The binder covered a largely helical patch, together with the adjoining loops and a short stretch of strand, on a nucleotidyltransferase domain-containing protein from Deinococci. It was an 83-residue minibinder that presented one face of a β-sheet to this surface. All structures and outcomes here came from computed predictions of the interface, and no affinity was measured.

Target sequence: MSRARAREREALIREASAYAERLRRELPGAQVFLYGSVARGDWNLHSDIDLLVVGDLPAEPLARSALLYRFVQGHEEPKGLTHDEFGKLKHQGKLWYLAGALEL

Starting binder sequence: QEEEDKRYRAYLLIQYEEGGEPRKRLFRGRNASKEEVLKLIDERLKDNKELAEKVKKNPNELVEYKTKDGEIIKVYLVFQEVQ

Co-folded model of the target and the binder:
Amino acid sequence: MSRARAREREALIREASAYAERLRRELPGAQVFLYGSVARGDWNLHSDIDLLVVGDLPAEPLARSALLYRFVQGHEEPKGLTHDEFGKLKHQGKLWYLAGALEL
Amino acid sequence: QEEEDKRYRAYLLIQYEEGGEPRKRLFRGRNASKEEVLKLIDERLKDNKELAEKVKKNPNELVEYKTKDGEIIKVYLVFQEVQ
Repeated sequence: MSRARAREREALIREASAYAERLRRELPGAQVFLYGSVARGDWNLHSDIDLLVVGDLPAEPLARSALLYRFVQGHEEPKGLTHDEFGKLKHQGKLWYLAGALEL
Repeated sequence: QEEEDKRYRAYLLIQYEEGGEPRKRLFRGRNASKEEVLKLIDERLKDNKELAEKVKKNPNELVEYKTKDGEIIKVYLVFQEVQ
């Protein structure tokens, strides 16, 4: 990876970390994972910053999304799971896309 | 004049089915004033002016909207200042 591309990745990770910081002020103890193309290193100009939030989230999908999108300020694309949902999906092997994810 | 320097964005979240994942329509006016974002909402929802007015009147709130077919959909306009 070139120096310029490495600096770009660091900036995207800082943007992702800033999201996590904003979110945790209202949801202390939430875990935030950066996954997808930025985490893998194969992002492009049009890529989203893919984030998974694990925490005390509303069970109802619209309310959950509304909460998560309140903390977006850039290209973040958040998804959310409760701790129970995360554990269940992890046991079922359905979180394969988090391979290589960075916990923020 | 500091008020005029504030920038805003909006995301419309629409749930068409009870318990379903919402669909997102982004009305981001990157580096846009409040008035510009409100105009983007009107443009994007030009075929549904009642919904456009309802979400603009109730930003950051869950609202129900009855379609012309009588279906009830749930909508949430995330409307926020860009820091």

Each variant was made from the running best, initially the starting design, and compared with it. All mutations were in the binder.

The first variant, Y11L/Q15N, changed two residues on strand 1. Y11 had rested against target Y69 and V72, while Q15 had hydrogen-bonded to target E60 and touched target L62. The predicted effect was negative. The binder could no longer be placed reliably on the target. Both replacements were smaller and may have fallen short of their partners, but their effects could not be separated.

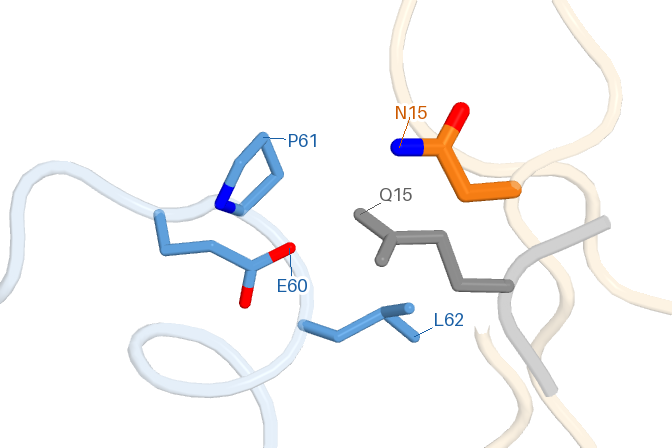
Q15N beside target E60, P61 and L62, with the old side chain in gray, the new one in orange and target residues in blue. In every panel, a dashed line is a polar contact in that particular model; the text goes by what most predictions agree on, which may be fewer bonds.

V78T, on strand 4, replaced a valine nestled among target A66, Y69 and R70. This had a negative predicted effect. Threonine kept only the Y69 contact, and binder Y76 lost target L62. As the two side chains are similar in shape, the likely cost was a hydroxyl where nonpolar packing was preferred.

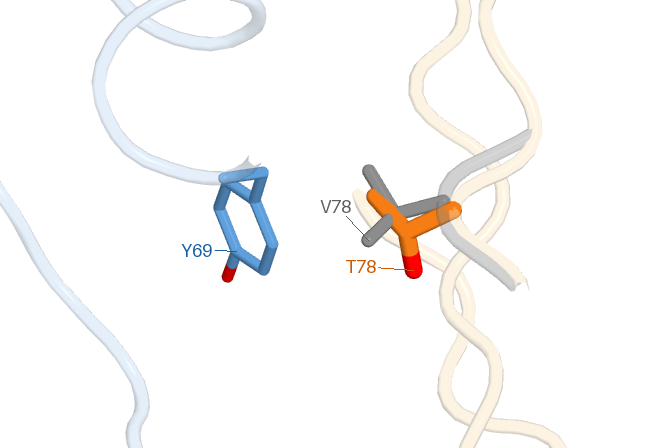
V78T and target Y69, with the old binder superimposed on the new pose.

K57A/E71Q removed charges from helix 2 and strand 4, at positions with no consistent target contact. The predicted effect was positive, and the variant became the running best. Neither new residue engaged the target, and binder R9 lost its hydrogen bond to the backbone of target Q73, so the contacts did not explain the gain.

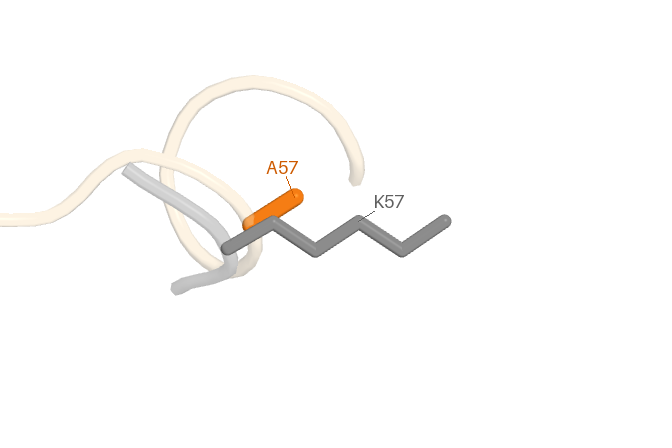
K57A, with no target residue near enough to draw.

Q15E placed an acid where glutamine had bonded to target E60 and touched target L62. Its predicted effect was negative. E15 lay close to the like-charged E60, suggesting repulsion in this pose. Elsewhere, binder P22 lost target P61 and L62, and new contacts, including a salt bridge from binder R28 to target E77, apparently did not compensate.

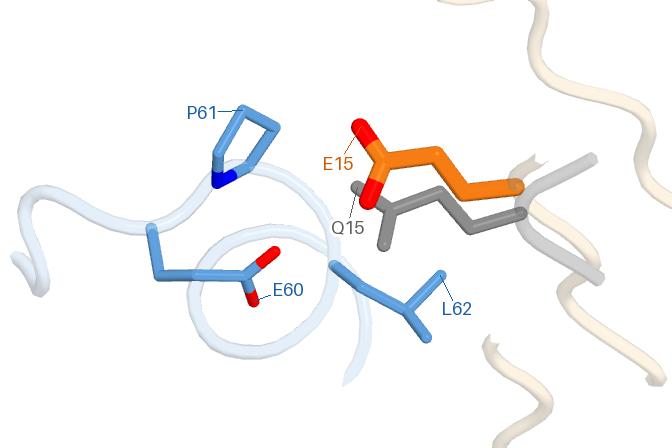
Q15E with target E60, P61 and L62.

L13Q altered a strand 1 leucine that, in the running best, lay across target S65, A66 and Y69. The predicted effect was strongly negative, and no dependable pose emerged. Burying an amide against the middle of this helix probably cost hydration and gave up hydrophobic packing.

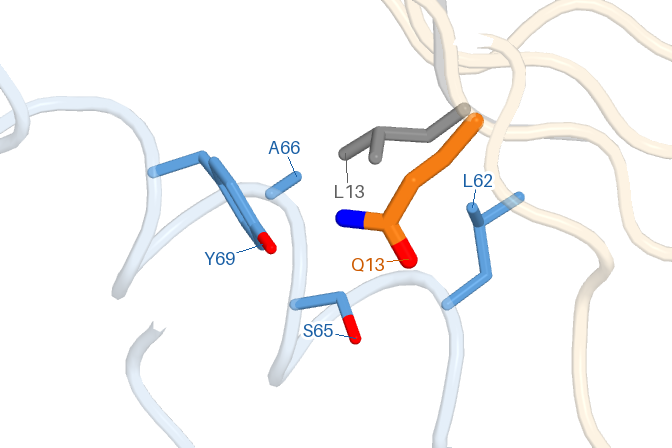
L13Q overlaid on the earlier pose, with target L62, S65, A66 and Y69.

K74E reversed the charge of a strand 4 lysine that only grazed target L62. A negative predicted effect followed. Glutamate made the same marginal contact, and binder V78 gained target A66. These contacts offered no explanation, although an acid may have been unwelcome in the vicinity of target E60.

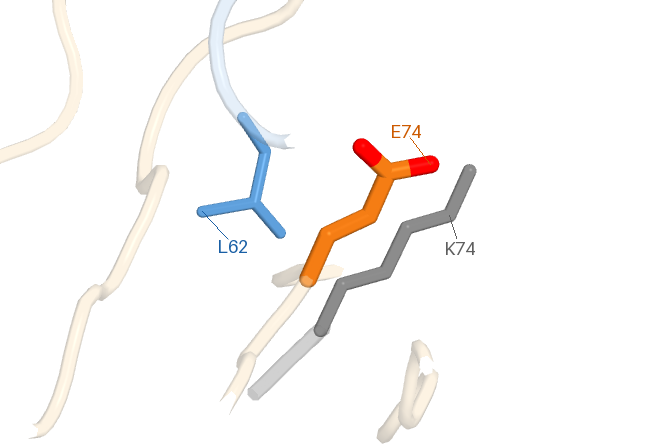
K74E next to target L62.

Q80E changed a strand 4 glutamine that leaned on target R70 and hydrogen-bonded to its backbone. Here the predicted effect was large and negative. Glutamate scarcely reached R70, despite their opposite charges. A glutamine amide can donate a hydrogen bond to a backbone carbonyl and a carboxylate cannot, which plausibly accounted for the loss.

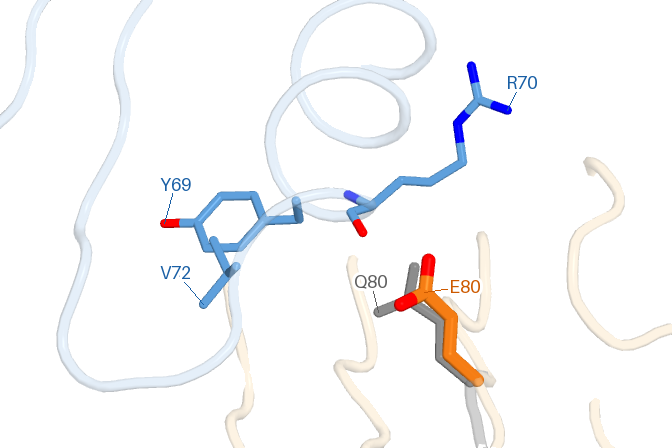
Q80E with target Y69, R70 and V72.

Y76D/V78E introduced two acids on strand 4, where Y76 had covered target L62 and A66, and V78 had met target Y69 and R70. The predicted effect was strongly negative. The complex could not be modelled with confidence, probably because charges suited this largely nonpolar patch poorly, though neither mutation was tested alone.

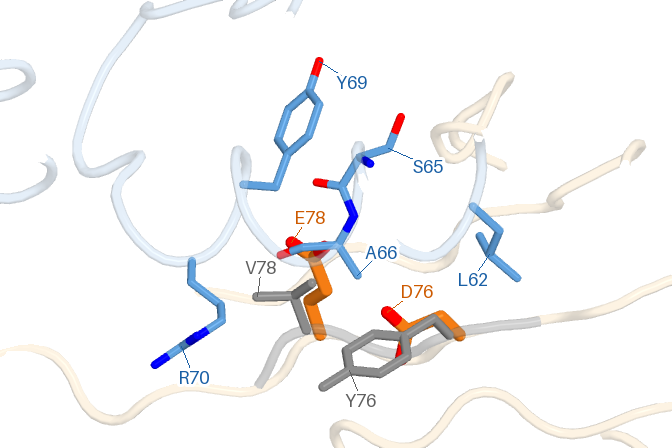
Y76D/V78E overlaid on the earlier pose, with target L62, S65, A66, Y69 and R70.

G29W/Q80W put tryptophans in place of a strand 2 glycine with no stable target contact and the glutamine bonded to target R70. The pair had a strongly negative predicted effect. W29 made no lasting contact, while W80 touched R70 without the hydrogen bond, and binder P22 and K24 lost packing contacts. The missing bond echoed Q80E, but added bulk at either position could also have contributed.

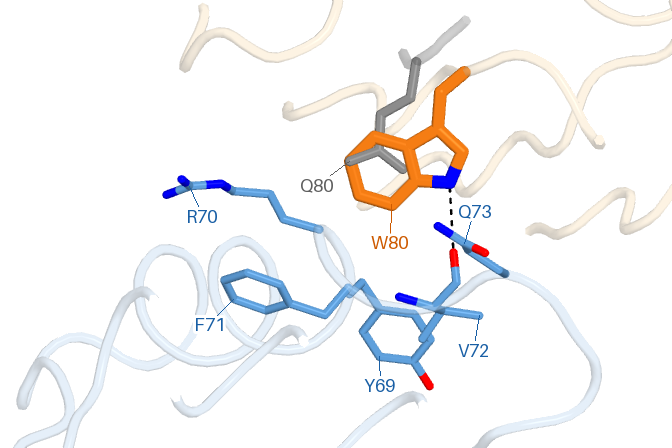
Q80W with target Y69, R70, F71, V72 and Q73.

Y11H exchanged the ring lying against target Y69 and V72 for a smaller one. The predicted effect was positive, and the mutation was carried forward. Histidine kept both partners. A compact aromatic ring may have fitted better, although the unchanged contacts left the reason open.

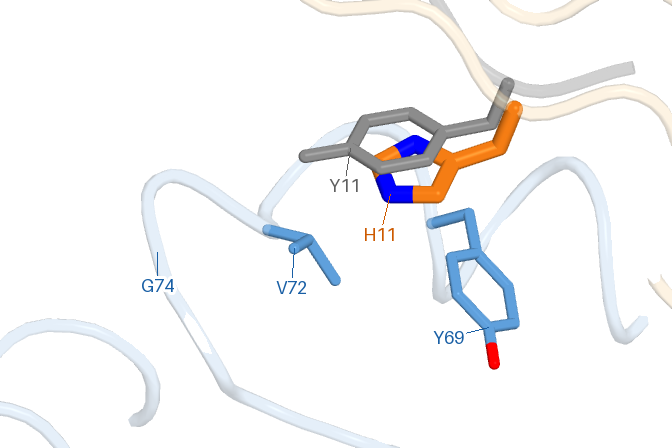
Y11H with target Y69, V72 and G74.

K24I, on strand 2, replaced a lysine that lay against target Y69 and formed a salt bridge with target E77. With a positive predicted effect, this variant became the running best. Isoleucine instead contacted target P61 and L62, taking over from binder P22. Binder L26 replaced L13 against target Y69, binder Q15 bonded to the backbone of target L62, and the binder's own L62 met that same leucine. Better hydrophobic coverage probably outweighed the lost salt bridge.

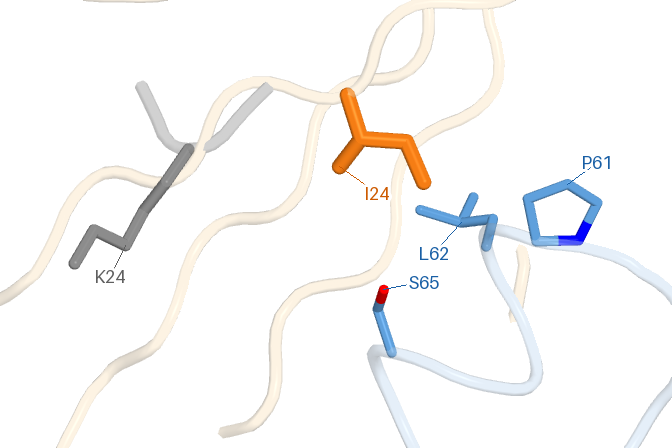
K24I with target P61, L62 and S65, the old binder superimposed on the new pose.

R9L/L13V changed strand 1, where R9 had touched target Q73 and L13 had sat on target S65 and A66. The predicted effect was strongly negative. L9 retained Q73, but V13 contacted target L62 instead, and binder I24 moved from target P61 and L62 to Y69. Valine may have been too short to fill the leucine's place, though a cost from R9L could not be excluded.

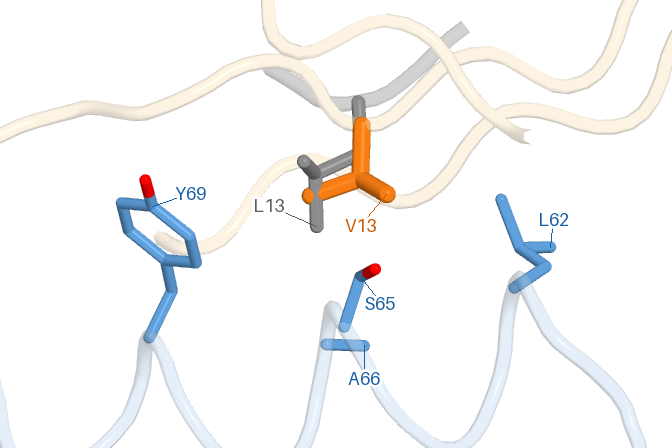
L13V with target L62, S65, A66 and Y69.

Q80E was then made in the updated running best, whose glutamine still bonded to the backbone of target R70. Again the predicted effect was strongly negative. Glutamate only brushed R70, the pose shifted, and binder Q15 lost its backbone bond while I24 left target P61 and L62. The repetition supported a need for a hydrogen-bond donor here.

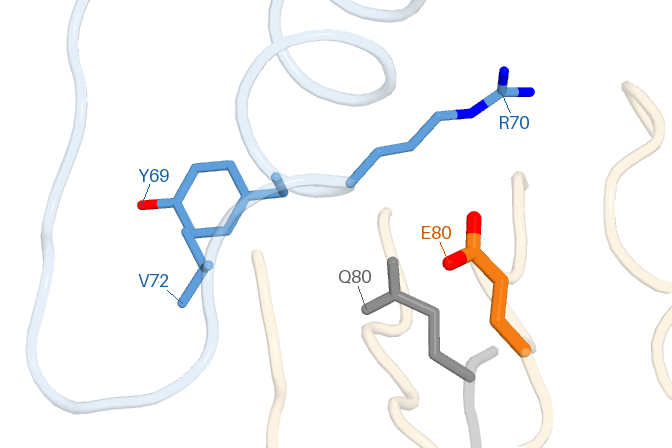
Q80E alongside target Y69, R70 and V72.

R9N/R30K replaced the arginine against target Q73 and a loop arginine that skimmed target D48, G74 and H75. Their joint predicted effect was negative. N9 made only glancing contact with target V72 and Q73, as did K30 with G74 and H75. Reduced reach at either position may have loosened this edge of the interface.

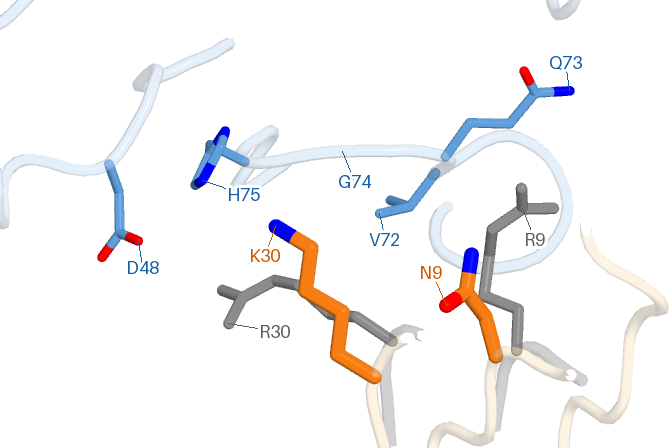
R9N/R30K with target D48, V72, Q73, G74 and H75.

Y76I substituted a branched aliphatic side chain for the ring over target L62 and A66. The predicted effect proved negative. Isoleucine preserved both contacts, but binder V78 lost target Y69, so the broader tyrosine may have helped to seat strand 4.

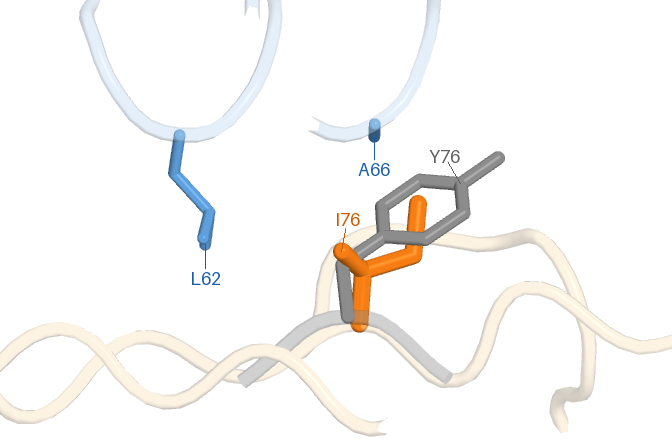
Y76I with target L62 and A66.

Q15E/R28K altered the glutamine now bonded to the backbone of target L62 and a strand 2 arginine at the fringe of target Y69, G74, E76 and E77. The predicted effect was roughly neutral, and the running best was retained. E15 kept the glutamine's contacts, and K28 formed a salt bridge with target E77. Binder R30 gained target H75, while I24 lost target L62. Glutamate was perhaps tolerated this time because it engaged the backbone instead of confronting target E60.

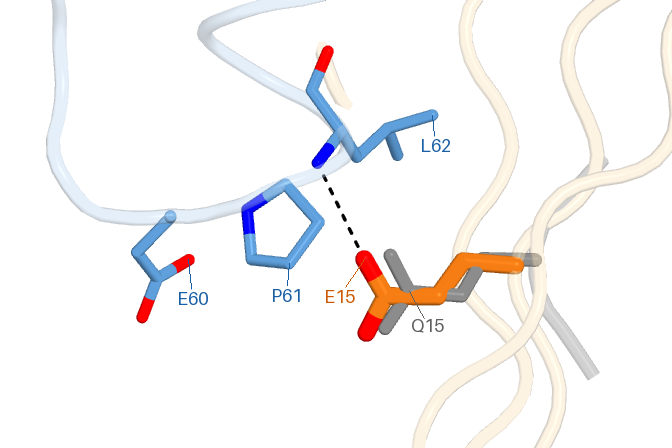
Q15E alongside target E60, P61 and L62.

R28K was next applied alone to that peripheral arginine. Its predicted effect was negative. Lysine held no persistent target contact, binder Q15 lost its backbone bond, and binder P22 replaced I24 on target P61 and L62. The preceding salt bridge therefore seemed to depend on the accompanying Q15E.

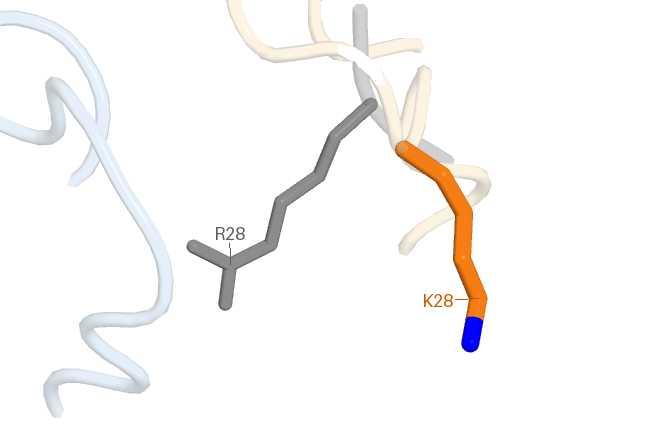
R28K, with the old binder superimposed on the new pose and no target residue near enough to draw.

R23I changed a strand 2 residue that had no regular partner on the target. The predicted effect was negative. Isoleucine found no partner either, yet binder Q15, P22 and I24 rearranged as they had with R28K. The influence was presumably indirect, through the positioning of the strand.

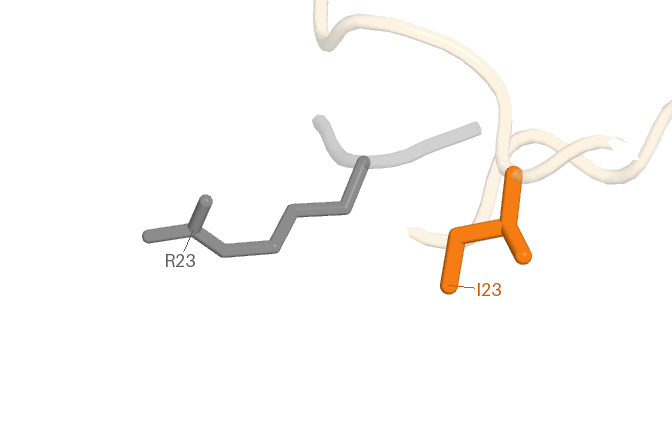
R23I, with the old binder overlaid on the new pose and no target residue within drawing range.

P22L replaced a strand 2 proline that no longer held a target contact in the running best. This mutation also had a negative predicted effect. Leucine just reached target P61, and binder R28 gained a hydrogen bond to the backbone of target E76. Neither change explained the result.

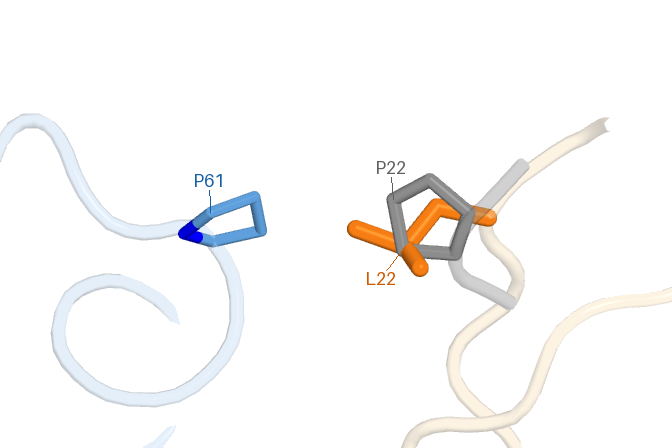
P22L next to target P61.

The best design overall carried Y11H/K24I/K57A/E71Q. Relative to the start, the combined predicted effect was strongly positive, and the interface was modelled with confidence.

Final binder sequence: QEEEDKRYRAHLLIQYEEGGEPRIRLFRGRNASKEEVLKLIDERLKDNKELAEKVKANPNELVEYKTKDGQIIKVYLVFQEVQ

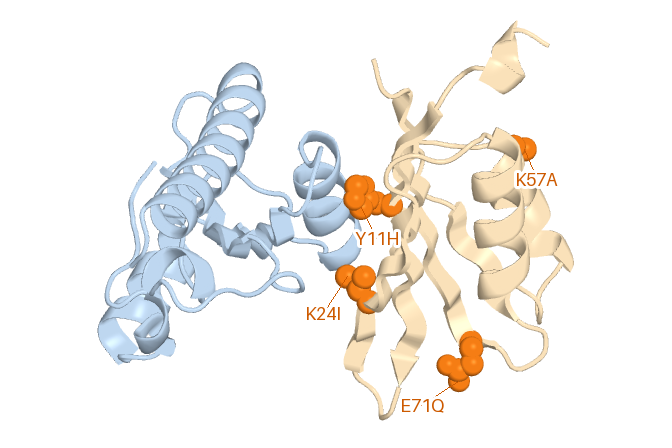
The final complex, with the target in pale blue, the binder in pale orange and side chains differing from the start as orange spheres.

The predictions favored a sheet with a nonpolar center laid across the target's helical patch. Binder I24 covered target P61 and L62, L13 covered S65 and A66, and L26 met Y69. On strand 4, the tyrosine at position 76 spanned target L62 and A66, and the valine at 78 fitted among A66, Y69 and R70. At binder position 11, histidine was preferred to tyrosine against target Y69 and V72.

Around this center, the favored design used polar side chains: binder Q80 bonded to the backbone of target R70, Q15 to the backbone of target L62, R9 reached target Q73, and K74 paired with target E60. The predictions argued against polar replacements at binder positions 13 and 78, a smaller residue at 76, and acids at 74 and especially 80, while an acid at 15 depended on its context. Positions without target contacts also mattered in both directions, so they should not be assumed free to vary.